# Fitting a minibinder to a putative ATPase

The target, a putative ATPase from the spotted fever group, poses a problem of mixed chemistry. Its exposed backbone groups need hydrogen-bond partners, while nearby nonpolar side chains need shelter from water. A 91-residue binder must supply both with one fold.

Target sequence: MVIFGLYYLRDKQKREVDLVITKDNQPWILVEAKVSDSTVSSSLKYFHELLKPEFSFQVIQNKQAISGSCFDKPGLWIVPAITFLSQLV

Starting binder: NLDYELVPPSEDEPLSDFINAVYFSLKVRELKSRGASPKVIEEARRLARELIEEAVRSGEKSYTRATVRRALSLLNKGGSAEEALAALKAQ

Predicted structure:
Amino acid sequence: MVIFGLYYLRDKQKREVDLVITKDNQPWILVEAKVSDSTVSSSLKYFHELLKPEFSFQVIQNKQAISGSCFDKPGLWIVPAITFLSQLV
Amino acid sequence: NLDYELVPPSEDEPLSDFINAVYFSLKVRELKSRGASPKVIEEARRLARELIEEAVRSGEKSYTRATVRRALSLLNKGGSAEEALAALKAQ
Repeated sequence: MVIFGLYYLRDKQKREVDLVITKDNQPWILVEAKVSDSTVSSSLKYFHELLKPEFSFQVIQNKQAISGSCFDKPGLWIVPAITFLSQLV
Repeated sequence: NLDYELVPPSEDEPLSDFINAVYFSLKVRELKSRGASPKVIEEARRLARELIEEAVRSGEKSYTRATVRRALSLLNKGGSAEEALAALKAQ
């Protein structure tokens, strides 16, 4: 059995990352949502290194679905919202 | 020292439809890990597709974690994705 947690991240330094997902109480996925494609957020990079989750995703609302798996390799990735959500389920 | 904190949403806080889709997807993963039947998982995935479409298209719908858990309970009892969706919308 696996237990997932869902949290907002609130930062005193105003670095923005929207969500932290935990898997069995360990940071598993960080999420930063954006409307349009852009370079990777420096805040997402910072928290990726600090929290050491298996995945960090910059999730893009207006980006078309892709066929590749978001979850094949640990790391920090830019992914379409539709692809991320469909593959999380 | 802690320059940040992780804060869970409250039980009755309406969540954005992106966060609803994330939360529901995580609950489906929990169902799978507990050995839910193929039929329950199939209906849960159908409901997940509806929530994902709402999240990508509109951003205006919101449900609480309690409401989402009620819909999950209906699916666990053999309910359809359509029945569970109706329960979400009836909040």

All structures and outcomes here are computed predictions, untested by experiment. Each mutant is made from the working design, the best binder so far, and its substitutions are carried forward only if it does better.

## The hydrophobic patch and the strand edge

The L6K, F18W, E30K mutant is predicted to bind less tightly than the working design. On the binder's strand, Lys6 loses leucine's contacts with target Leu9 and Val20. In the first helix, Lys30 forfeits glutamate's hydrogen bond to the target's Phe4 backbone. These losses may outweigh Trp18's added reach to target Ala81.

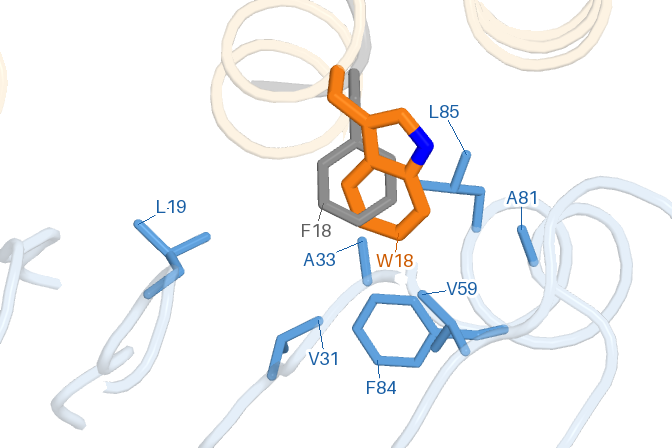
F18W beside target Val31, Val59, Ala81, Phe84 and Leu85, with the old side chain gray, the new one orange and target residues blue. The close-ups each come from a single predicted structure, whose polar contacts are dashed; only those that persist from model to model count as bonds in the text.

For R45K with N76K, the computed outcome is flat. Binder position 45 only grazes target Val89 with either side chain, and position 76 makes no lasting contact, so little changes at the interface.

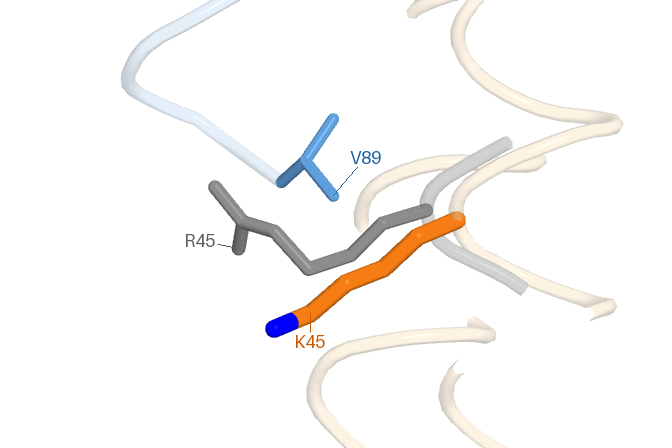
R45K near target Val89.

With V7I and S58G, predicted binding goes up, and this mutant becomes the working design. Binder Ile7 retains the backbone hydrogen bond to target Tyr8 and the contact with Arg10, while loop position 58 stays off the interface. Isoleucine suits a strand and offers more nonpolar surface, but the nearly unchanged contacts leave the cause open.

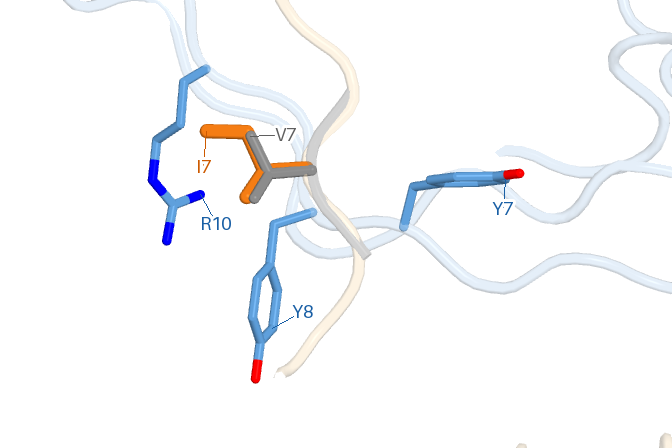
V7I beside target Tyr7, Tyr8 and Arg10.

The P9V, I19E mutant forms a weaker modelled complex. Unlike proline, binder Val9 has a backbone NH, and it gains a hydrogen bond with target Leu6. However, Glu19 brings a charge against nonpolar target Leu19, and binder Glu13 loses its hold on target Tyr8. Either could cancel the gain.

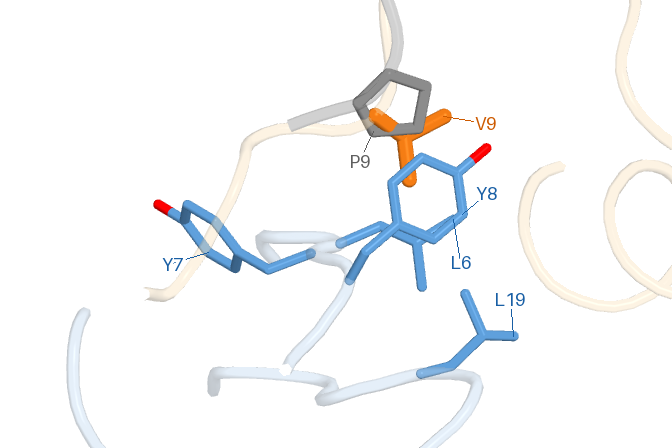
P9V beside target Leu6, Tyr7, Tyr8 and Leu19.

For F18V with R34M, the computed effect on binding is negative. Binder Phe18 spans target Val31, Ala33, Val59, Phe84 and Leu85, and valine keeps only Ala33 from that patch. Since Met34 preserves arginine's contact with target Met1, the missing ring is the likelier cause.

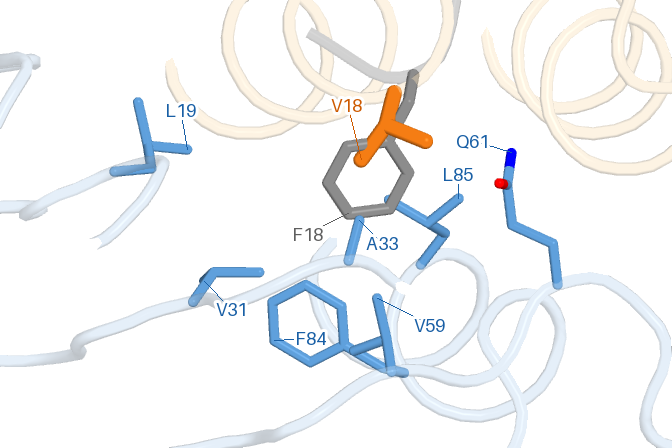
F18V among target Val31, Ala33, Val59, Gln61, Phe84 and Leu85.

## The helical face

With P8K, S25L and A55I, predicted binding goes down. Binder Lys8 still meets target Tyr7, and Ile55 remains marginal. Leu25 adds target Leu85 to its neighbours, but binder Val22 loses target Leu88 and Ala48 loses Val89. The bulkier residue may wedge the surfaces apart.

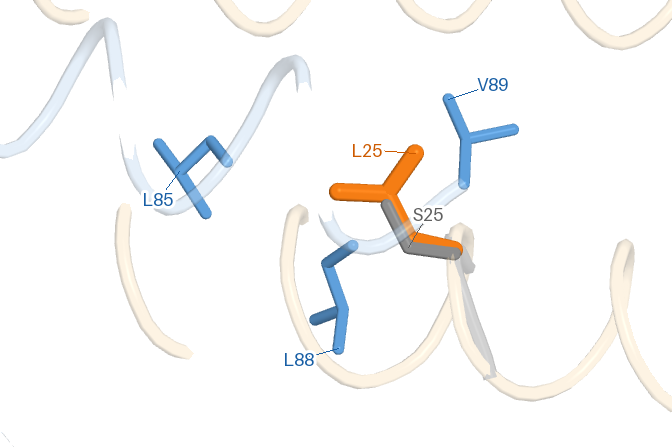
S25L beside target Leu85, Leu88 and Val89.

The L26Y, S33T, I52Y mutant is expected to bind less tightly. Binder Tyr26 gains a hydrogen bond to the target's Leu6 backbone but loses Leu88. Thr33 abandons serine's contacts with target Met1 and Val2, while Tyr52 spreads onto target Ile82 and Ser86. The larger rings may disturb a close fit.

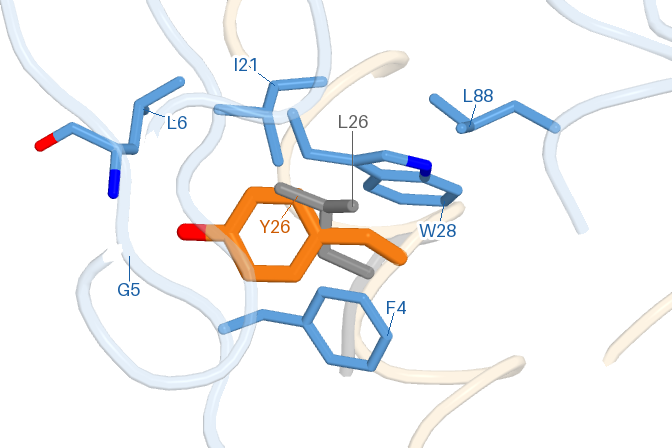
L26Y among target Phe4, Leu6, Ile21 and Leu88.

## The strand and the adjoining helix

For I7T with A21N, the computed outcome is unfavorable. Binder Thr7 keeps the strand pairing but loses target Arg10, and Asn21 sets a polar amide against target Leu85. Both substitutions plausibly weaken nonpolar packing.

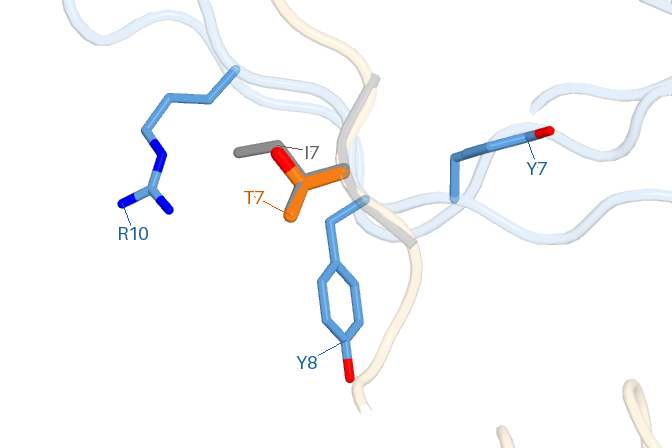
I7T beside target Tyr7, Tyr8 and Arg10.

With D3N and Y23R, predicted binding falls. Binder Asn3 hydrogen-bonds to target Gln13 but lacks aspartate's backbone bond with Lys12. Arg23 still touches target Leu6, although a charged side chain probably covers it less well than a ring.

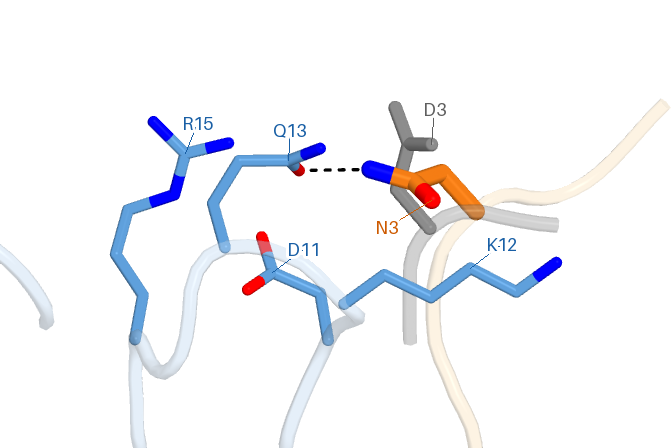
D3N near target Lys12, Gln13 and Arg15.

The V22I, S25A, R65K mutant is predicted to bind more tightly and becomes the working design. Binder Ile22 keeps target Leu88 and trades Leu19 for Phe84. Ala25 meets target Leu88 and Val89 without a hydroxyl to bury, while Lys65 lies off the interface. The binder's second helix also gains backbone hydrogen bonds to target Gln61. A better nonpolar fit is plausible, though no single substitution can claim the credit.

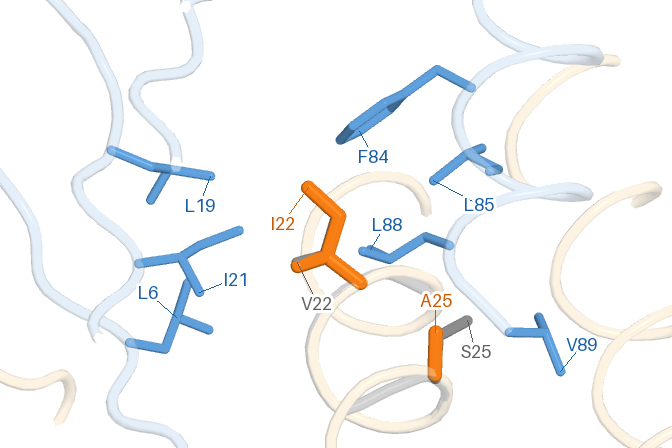
V22I and S25A beside target Leu19, Phe84, Leu88 and Val89.

For D3E with S10A, computed binding is about level. Binder Glu3 preserves both the charge and the hydrogen bonds to target Lys12 and Gln13, and loop position 10 has no stable partner.

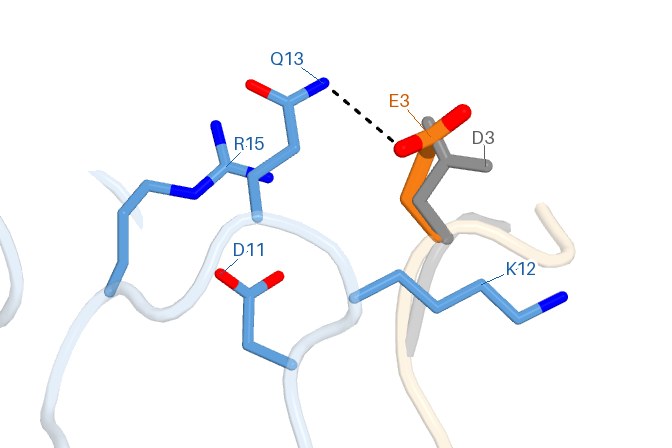
D3E near target Lys12, Gln13 and Arg15.

## The target's termini and the strand's flanks

With I22V, S33P and A48G, predicted binding stays put. Binder Val22 returns to target Leu19, Pro33 loses the hydrogen bond to target Val2, and Gly48 largely releases target Val89. Binder Lys32 also loses its bond to Val89. Apparently these contacts, and isoleucine at position 22, are dispensable in this combination.

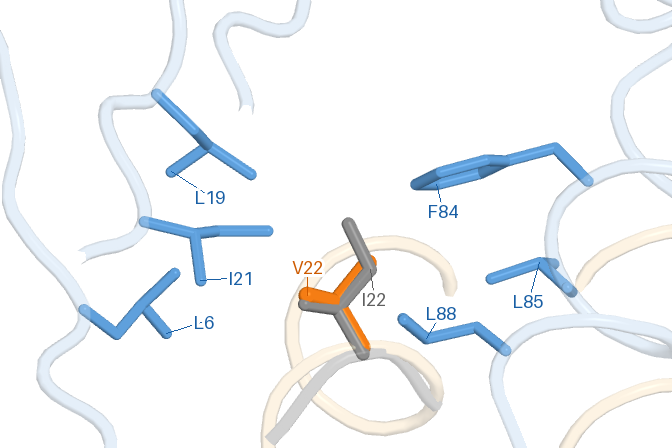
I22V among target Leu19, Phe84 and Leu88.

The P9I, A48T mutant makes a less stable modelled complex. Binder Ile9 adds target Leu6, and Thr48 still meets target Val89. Yet binder Arg29 loses its hydrogen bond to the target's Gln87 backbone and its packing against Leu88. The branched threonine may displace the target's C-terminus.

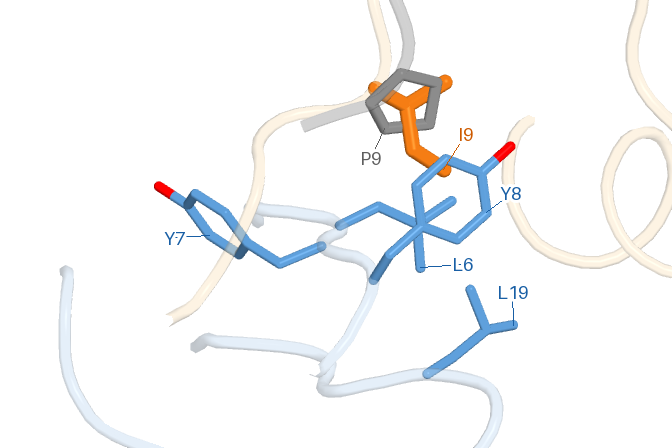
P9I beside target Leu6, Tyr7 and Tyr8.

For L6Y, E13W and R29L, the computed result is weaker binding. Binder Tyr6 keeps leucine's partners and adds target Thr22, but Trp13 loses target Tyr8. Leu29 cannot replace arginine's hydrogen bonds to the backbone of target Gln87 and Leu88. The lost polar contacts are the likely cost.

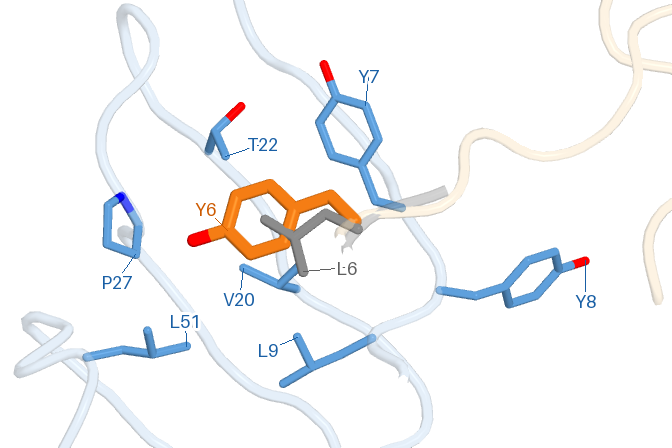
L6Y beside target Tyr7, Leu9, Val20 and Thr22.

With Y4W and A48G, predicted binding holds steady. Binder Trp4 still covers target Phe47, Leu50 and Leu51 and extends to Leu9 and Asp11, while Gly48 again recedes from target Val89. The larger ring seems to fit without a net benefit.

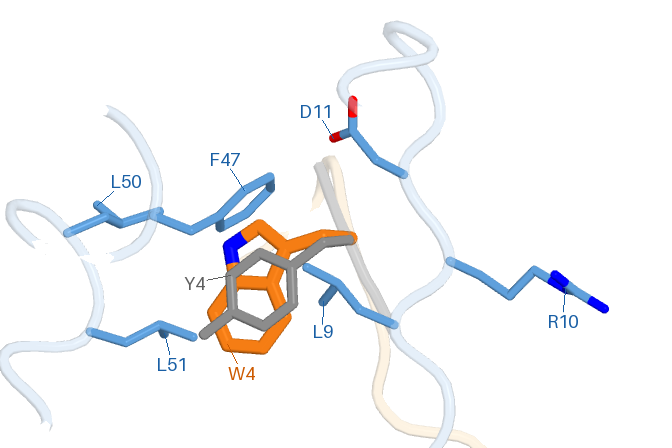
Y4W among target Leu9, Asp11, Phe47, Leu50 and Leu51.

The R29F, A48P mutant is predicted to bind far less tightly. Binder Phe29 retains only target Phe4, losing Trp28 and the backbone bonds to Gln87 and Leu88. Pro48 still touches target Val89 but may distort the binder's second helix, so both substitutions could contribute.

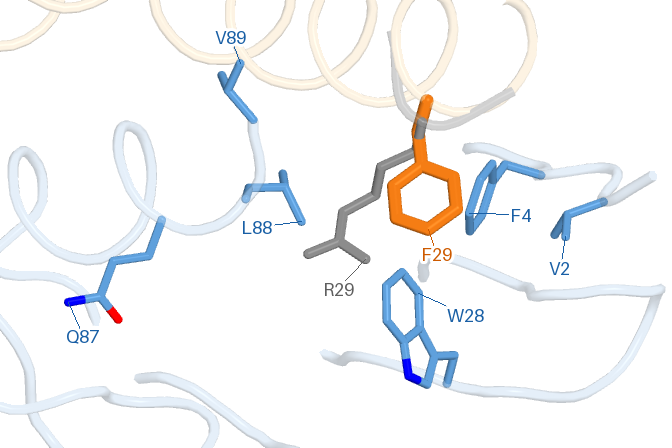
R29F near target Phe4, Trp28, Gln87 and Leu88.

## The interface as a whole

The best design carries V7I, V22I, S25A, S58G and R65K. It is predicted to bind far better than the starting binder, with a confidently modelled interface.

Final binder: NLDYELIPPSEDEPLSDFINAIYFALKVRELKSRGASPKVIEEARRLARELIEEAVRGGEKSYTKATVRRALSLLNKGGSAEEALAALKAQ

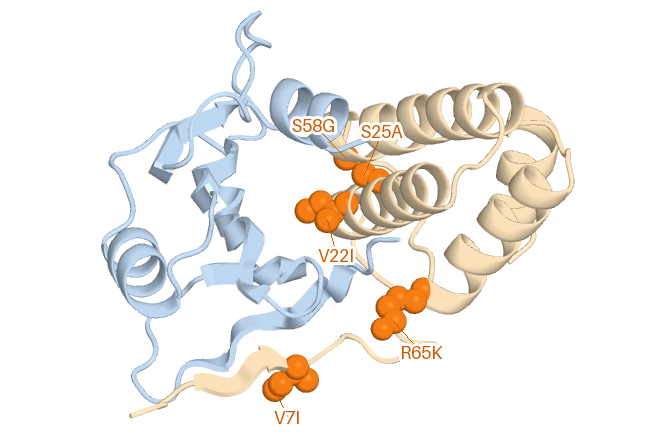
The final complex, with the target pale blue, the binder pale orange and the side chains that differ from the start as orange spheres.

Because the substitutions come in groups, preferences at single positions remain inferences. The predictions favor a binder strand paired with target Tyr8, Arg10 and Lys12. Along it, they favor an acidic residue at binder position 3, an aromatic ring at 4, leucine at 6 and isoleucine at 7, followed by Pro9 and by Glu13 to hold target Tyr8.

In the binder's helices, they favor Phe18 across the hydrophobic patch, nonpolar residues at 19, 21, 22 and 26, and small ones at 25 and 48. Arg29 appears especially valuable, since it both packs against the target and hydrogen-bonds to its C-terminal backbone.

The changes to avoid, on these predictions, are polar groups against nonpolar patches, a small residue at 18, extra bulk where the helices already fit closely, proline at 48, and hydrophobic replacements for Arg29.